# An antibody Fv against a DUF86 domain-containing protein

The starting design is an antibody Fv whose heavy chain (HC) and light chain (LC) sit across a mostly helical face of its target, a DUF86 domain-containing protein.

Target: MRRDIKLYVNDILDAILAIEKFVEGMNFEKFKRDDKTSSAVIRKFEIIGEATKHIPDEIRQKYPNIPWKEMAGFRDKLIHFYFGIKYELVWNTIKIELPELKNKIEKVLKELGGE

Starting design: VH: EVQLVQSGAEVKKPGESLKISCKGSGYTSTSNIIAWVRQMPGKGLEWMGMIFAVIGAARYSPSFQGQVTISADKSITTAYLQWSSLKASDTAMYYCARLFGAFSGDPTYWGQGTLVTVSS VL: DIVMTQTPLSSPVTLGQPASISCRSSQSLTDSEGNKYLSWLQQRPGQPPRLLIYKGTIRNSGVPDRFSGSGAGTDFTLKISRVEAEDVGVYYCMQEDTEPYTFGGGTKVEIK

In silico complex, binder last:
Amino acid sequence: MRRDIKLYVNDILDAILAIEKFVEGMNFEKFKRDDKTSSAVIRKFEIIGEATKHIPDEIRQKYPNIPWKEMAGFRDKLIHFYFGIKYELVWNTIKIELPELKNKIEKVLKELGGE
Amino acid sequence: EVQLVQSGAEVKKPGESLKISCKGSGYTSTSNIIAWVRQMPGKGLEWMGMIFAVIGAARYSPSFQGQVTISADKSITTAYLQWSSLKASDTAMYYCARLFGAFSGDPTYWGQGTLVTVSS
Amino acid sequence: DIVMTQTPLSSPVTLGQPASISCRSSQSLTDSEGNKYLSWLQQRPGQPPRLLIYKGTIRNSGVPDRFSGSGAGTDFTLKISRVEAEDVGVYYCMQEDTEPYTFGGGTKVEIK
Repeated sequence: MRRDIKLYVNDILDAILAIEKFVEGMNFEKFKRDDKTSSAVIRKFEIIGEATKHIPDEIRQKYPNIPWKEMAGFRDKLIHFYFGIKYELVWNTIKIELPELKNKIEKVLKELGGE
Repeated sequence: EVQLVQSGAEVKKPGESLKISCKGSGYTSTSNIIAWVRQMPGKGLEWMGMIFAVIGAARYSPSFQGQVTISADKSITTAYLQWSSLKASDTAMYYCARLFGAFSGDPTYWGQGTLVTVSS
Repeated sequence: DIVMTQTPLSSPVTLGQPASISCRSSQSLTDSEGNKYLSWLQQRPGQPPRLLIYKGTIRNSGVPDRFSGSGAGTDFTLKISRVEAEDVGVYYCMQEDTEPYTFGGGTKVEIK
């Protein structure tokens, strides 16, 4: 396994963990009104997308249950050109989608690292 | 078996209120986004709006904003579509569909439909 | 709103022959990563809609391989390689790129 692939997968995991920490103790209404926190969360999704672009197709094919292509384009899905951040979708993603993705990414990192 | 089960057909008069339901059946995850779709008699499909069931926040097509209320109960297993005052033009078949979030792909489950008939 | 234009409105087909349904959107449904926010639905007579194809090209579980989706940008096609009696119904394209989500007007496939 190439060392830089493991680093990109770790960057994805670190970004997920940061998002969880940023929204800890918040409800949706607080998140929606907290421009600093919501902007930081969007930044972390951008990092996830950038790191995902460096994951080669052979790795993506080994883990087909991970939505690699969607992750790479996720920022564009979360931000509407005319209306800005789609807060409901961002929050739903954080609360519903990220926990399962985190587990899958942890598994990939472990298998790539020989743990 | 995973299913979306909608409440039964309704026959109503103009001006009456109505609330129809869409419940996840079987062993389902606690996700996610439930959409409501209208099909007027002999016509195509119209997206009315959706609810992020965990949040309880709804988003509406502009054509339906202020016309209906989309809600979900706190257990997040049931979504609702509600009218405060029905019109004859509300006569239609109403479907719910389960949409997954940005990572999970597109809707794979549709309810069986609820026929709403509004006539004097 | 993204306008979805389907053609033809009606597609009478001899059993065993192919059918092709076109969907054109008023804006691109493909993002910079190649994700295609276009689904194809089938509605058999008297039944709810059923997801056939998602992300432009991916068959939903349990959908026969005679159904295929293709296209990108503003132009998408659903093909049925050999129409069977059970394929009678109305087919809709649906975009999930931009709210409000919108459907094409439908294409009726029928046996002649």

Numbering is sequential along each chain. CDR-H2 lies against the target helix bearing Glu88, Asn92 and Ile96, where HC Arg59 forms a salt bridge with Glu88. CDR-H3 reaches a largely hydrophobic patch around target Phe74, while the LC meets the charged target residues Lys53, Lys69, Glu70 and Lys77. Every structure and effect on binding here is a model's prediction, presumably reasonable but not measured.

## CDR-H2 and CDR-H3 on the helical face

What does HC F52Y, which adds a hydroxyl to a ring in CDR-H2, do to the starting design?

Result: It ranks lower. HC Phe52 rests against target Glu88, Leu89 and Asn92, and with tyrosine the model cannot place the antibody reliably. The hydroxyl may be hard to accommodate in this setting, though there are no trustworthy new contacts to confirm that.

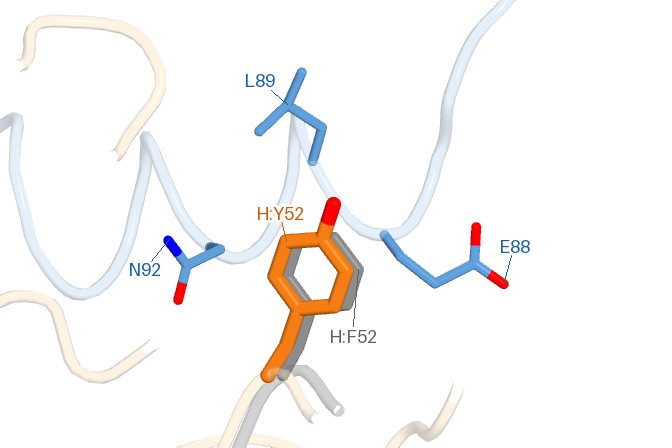
HC F52Y is shown with the old side chain in gray, the new one in orange, and target Glu88, Leu89 and Asn92 in blue. Throughout, dashed lines are the polar contacts of just the one model drawn; the text counts only contacts that most of the models share.

How about HC I55L+F103V, one substitution in each loop?

Result: The pair is predicted to diminish binding. HC Ile55 touches target Phe28, Glu88 and Trp91, while HC Phe103 nestles among target residues including Pro67, Met71, Phe74 and Leu101. The variant's pose is uncertain. Valine plausibly leaves that hydrophobic pocket underfilled, but the altered branching at HC position 55 could also matter.

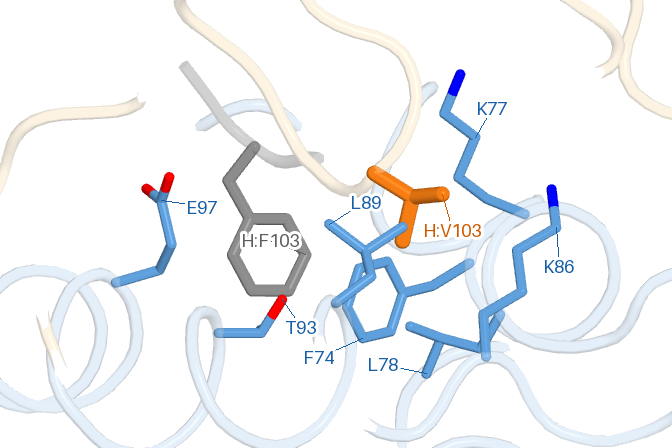
HC F103V, overlaid on the earlier pose, appears with target residues including Phe74, Leu89, Thr93 and Glu97.

Does a smaller, more polar ring suit CDR-H2, as in HC F52H?

Result: This variant is less likely to bind, by the model. No dependable pose emerges, and histidine may be a poorer partner than phenylalanine for the hydrocarbon side chain of target Leu89.

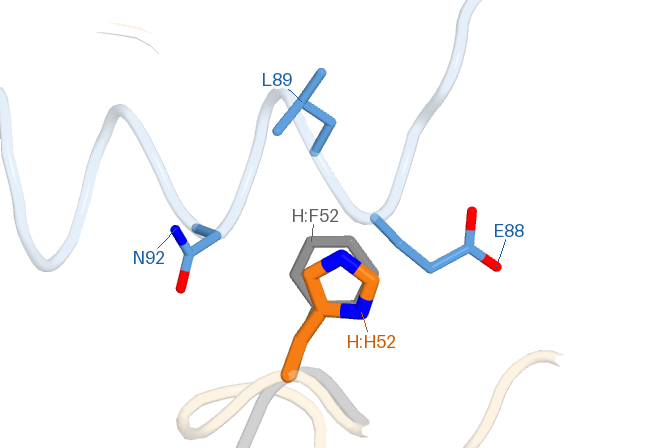
HC F52H is drawn beside target Glu88, Leu89 and Asn92.

What about a flexible hydrophobic chain, HC F52M?

Result: It ranks lower too. Methionine keeps the nonpolar character, yet the complex is again poorly defined. One inference is that a flat ring's shape matters against this helix, along with its hydrophobicity.

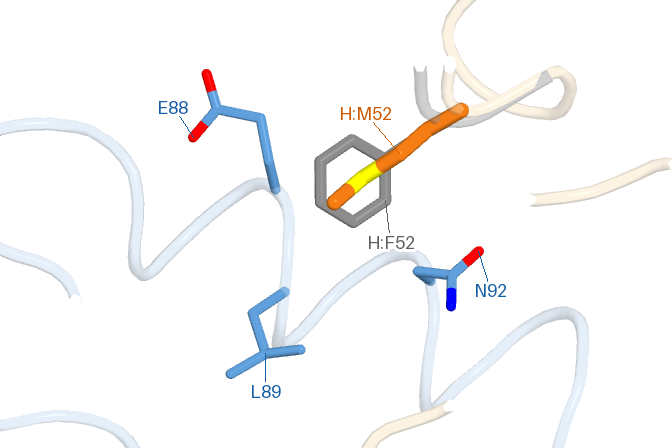
HC F52M appears with target Glu88, Leu89 and Asn92.

What follows from HC F52T + LC D31S, which shortens side chains in CDR-H2 and CDR-L1?

Result: Predicted binding falls. Threonine gives up the ring that covers target Leu89, whereas LC Asp31 only grazes target Gly73. The HC substitution is therefore the likelier cause, but this step neither separates the two nor yields a reliable pose.

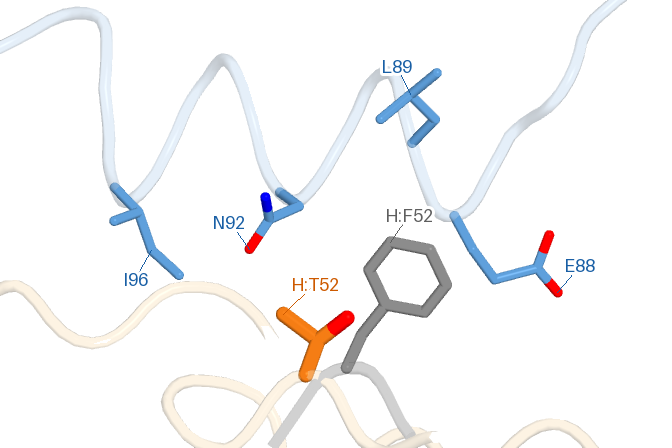
HC F52T is shown near target Glu88, Leu89, Asn92 and Ile96.

How does HC F52Y+F103L fare?

Result: It ranks below the starting design. Both phenylalanines, on the helix and in the pocket, change together, and the antibody's placement becomes uncertain. Since HC F52Y already loses ground alone, this says little about leucine.

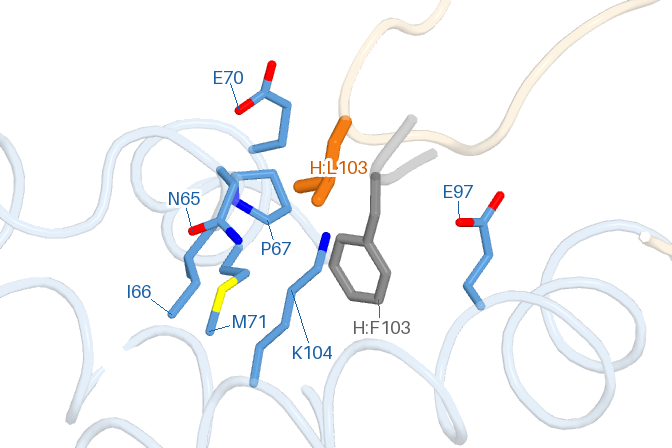
HC F103L, superimposed on the earlier pose, is shown with target residues including Pro67, Glu70, Met71 and Glu97.

What happens when CDR-H3 receives two tyrosines, HC G101Y+F103Y?

Result: The model expects diminished binding. Originally, the backbone of HC Gly101 hydrogen-bonds to target Glu97; the variant has no convincing pose. A bulky replacement for glycine might distort the loop, or a hydroxyl might fit poorly in the pocket. The starting design remains the current lead.

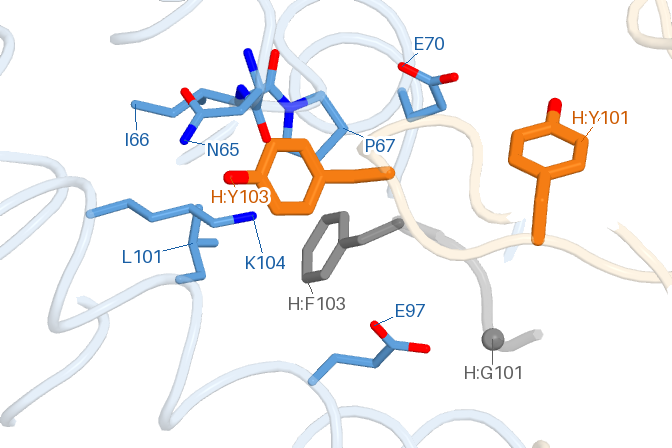
HC G101Y+F103Y is laid onto the earlier pose, with target residues including Pro67, Glu70, Glu97 and Leu101.

And HC V54Q, which puts a longer, polar side chain into CDR-H2?

Result: It ranks higher and becomes the current lead. Glutamine leans on target Ile96, as valine does. Elsewhere, HC Ala57 gains contact with target Glu88, while packing is lost between HC Ile55 and target Phe28 and between LC Lys55 and target Glu70. Glutamine's methylenes may cover Ile96 while its amide stays solvated, although these mixed changes do not clearly explain the gain.

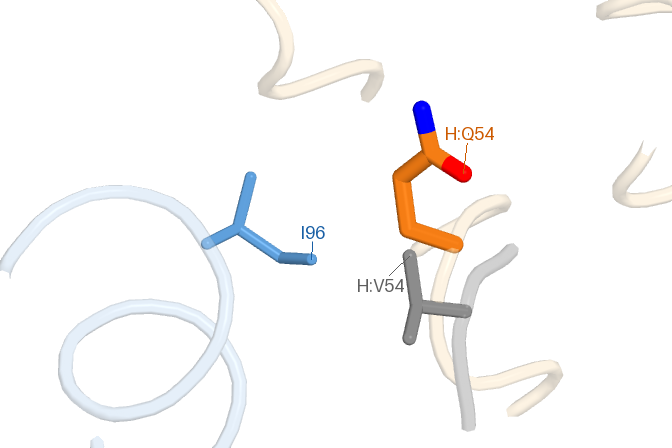
HC V54Q is drawn next to target Ile96.

With HC Gln54 carried forward, what does HC F52Y+F103L do?

Result: It ranks far lower than the current lead. The lead's phenylalanines contact target Leu89 on one side and target Met71 and Phe74 on the other, but the variant cannot be positioned with confidence. HC Gln54 is evidently not enough to make this pair acceptable.

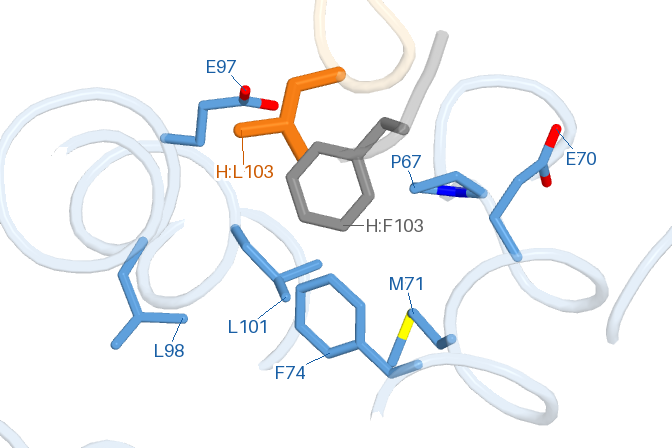
HC F103L, overlaid on the earlier pose, sits with target residues including Pro67, Met71, Phe74 and Leu101.

## CDR-L1 and the CDR-H3 pocket

What comes of reversing a charge in CDR-L1 with LC E33R?

Result: It is predicted to diminish binding sharply. LC Glu33 forms a salt bridge with target Lys53 and lies against target Ala72. The arginine variant lacks a reliable pose, plausibly because an attraction to the lysine becomes a repulsion.

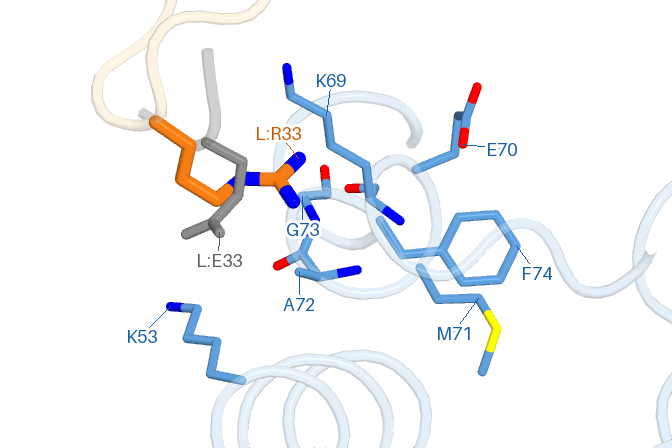
LC E33R is superimposed on the earlier pose, with target residues including Lys53, Lys69, Ala72 and Gly73.

How does a small amide serve in CDR-H3, as in HC F103N?

Result: Binding becomes far less likely, by the model. The lead's ring is surrounded by target Pro67, Met71, Phe74, Glu97 and Leu101, and no settled arrangement replaces it. Asparagine offers little nonpolar surface and is costly to strip of water, so it probably suits this pocket badly.

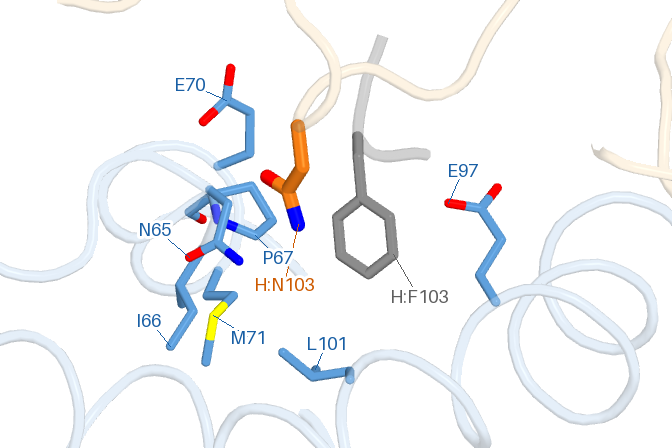
HC F103N, laid onto the earlier pose, appears with target residues including Pro67, Met71, Glu97 and Leu101.

## CDR-H1 beside target Asn92 and Ile96

What is the effect of HC I33T, a smaller and more polar residue in CDR-H1?

Result: The design ranks lower. HC Ile33 only brushes target Asn92 and the variant's pose is unclear, so the contacts do not explain the loss. Isoleucine might instead help support the neighboring loops.

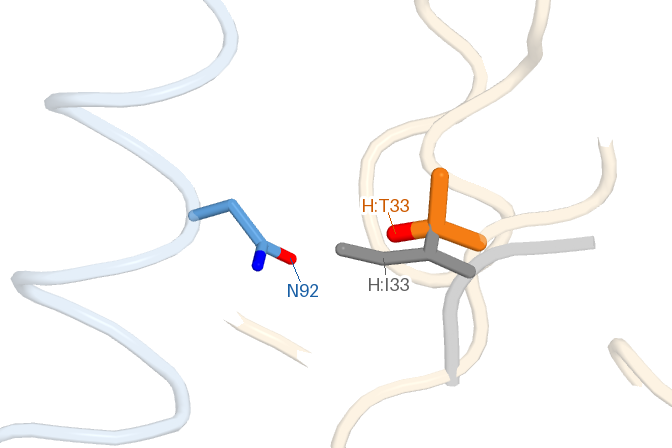
HC I33T is shown beside target Asn92.

What about HC T30K, which brings a long, positive side chain into the same loop?

Result: It is predicted to boost binding and joins HC V54Q in the current lead. HC Thr30 hydrogen-bonds to the backbone of target Ile96, whereas lysine makes only a glancing contact there. A lost bond hardly explains a gain; attraction to acidic target Glu97 is conceivable, but no salt bridge appears.

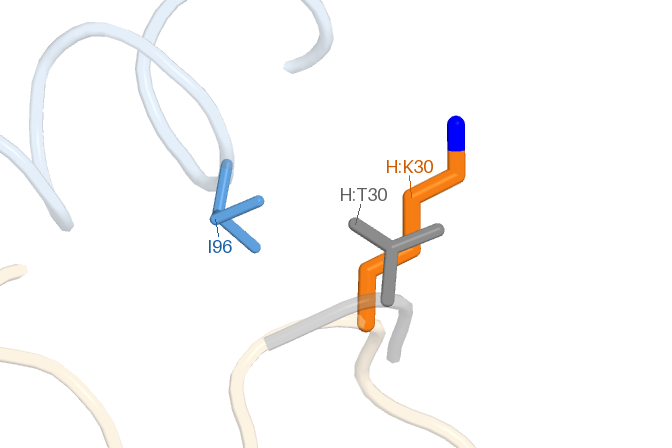
HC T30K is drawn with target Ile96.

## The CDR-H2 and CDR-H3 aromatics

How does this lead respond to HC F52Y+F100P, with tyrosine in CDR-H2 and proline in CDR-H3?

Result: The pair ranks higher, and both substitutions enter the current lead. HC Tyr52 keeps phenylalanine's contacts with target Glu88, Leu89 and Asn92. Neither residue at HC position 100 touches the target consistently. Across the interface, LC Ser32 gains a hydrogen bond to target Asp76, although LC Asp31 also brings a like charge near that residue.

Proline restricts the backbone and may hold CDR-H3 in a useful shape. Still, it is never tested alone, and the background has changed since tyrosine's earlier losses, so neither substitution can take sole credit.

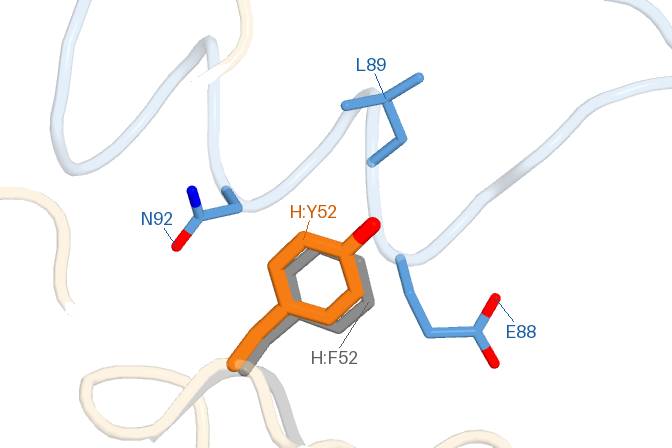
HC F52Y appears against target Glu88, Leu89 and Asn92.

What does HC F103L do on its own in this background?

Result: It ranks about the same, and the current lead keeps phenylalanine. Leucine retains contact with target Pro67, Phe74, Thr93, Glu97 and Leu101, including the backbone hydrogen bond to Glu97, but no longer reaches target Phe45, Glu70 or Met71. HC Ala102 gains contact with target Leu89, and LC Asp97 a backbone hydrogen bond to target Lys86. Backbone hydrogen bonds from LC Gly34 to target Lys69 and from LC Glu96 to target Lys77 disappear. Here, a large aliphatic side chain apparently fills the pocket adequately.

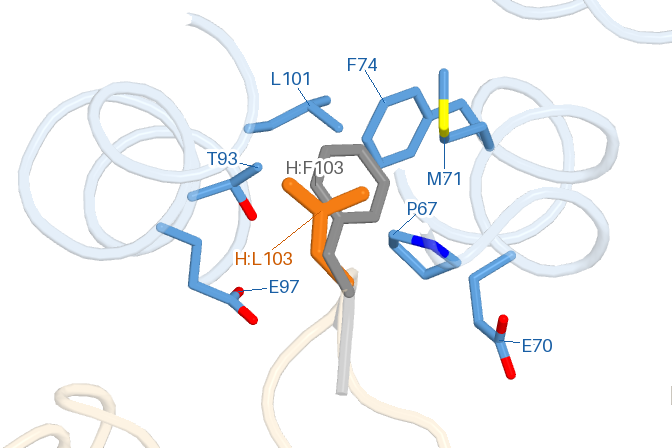
HC F103L is shown among target residues including Pro67, Met71, Phe74, Thr93 and Leu101.

## The whole interface

The best design carries HC T30K+F52Y+V54Q+F100P. It ranks far higher than the start, and its interface is confidently predicted.

Final design: VH: EVQLVQSGAEVKKPGESLKISCKGSGYTSKSNIIAWVRQMPGKGLEWMGMIYAQIGAARYSPSFQGQVTISADKSITTAYLQWSSLKASDTAMYYCARLPGAFSGDPTYWGQGTLVTVSS VL: DIVMTQTPLSSPVTLGQPASISCRSSQSLTDSEGNKYLSWLQQRPGQPPRLLIYKGTIRNSGVPDRFSGSGAGTDFTLKISRVEAEDVGVYYCMQEDTEPYTFGGGTKVEIK

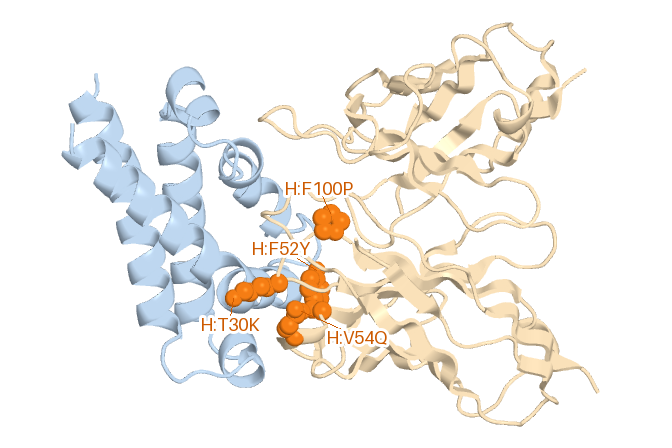
The final complex shows the target in pale blue, the binder in pale orange, and side chains that differ from the start as orange spheres.

The predictions favor a large hydrophobic residue at HC position 103, in the pocket around target Phe74: phenylalanine, or leucine in the final background. Against target Glu88, Leu89 and Asn92, they favor a six-membered aromatic ring at HC position 52, with tyrosine succeeding only alongside HC Pro100, Lys30 and Gln54. Near target Ile96, they prefer HC Gln54 to valine and HC Lys30 to threonine.

Complementary charges complete the modelled interface, with LC Glu33 facing target Lys53. HC Arg59 likewise pairs with target Glu88 and LC Lys55 with target Glu70, though neither is varied here. The predictions argue against a small polar residue in the pocket, a positive charge at LC position 33, histidine or methionine at HC position 52, and threonine in place of HC Ile33, however slight that residue's contact looks.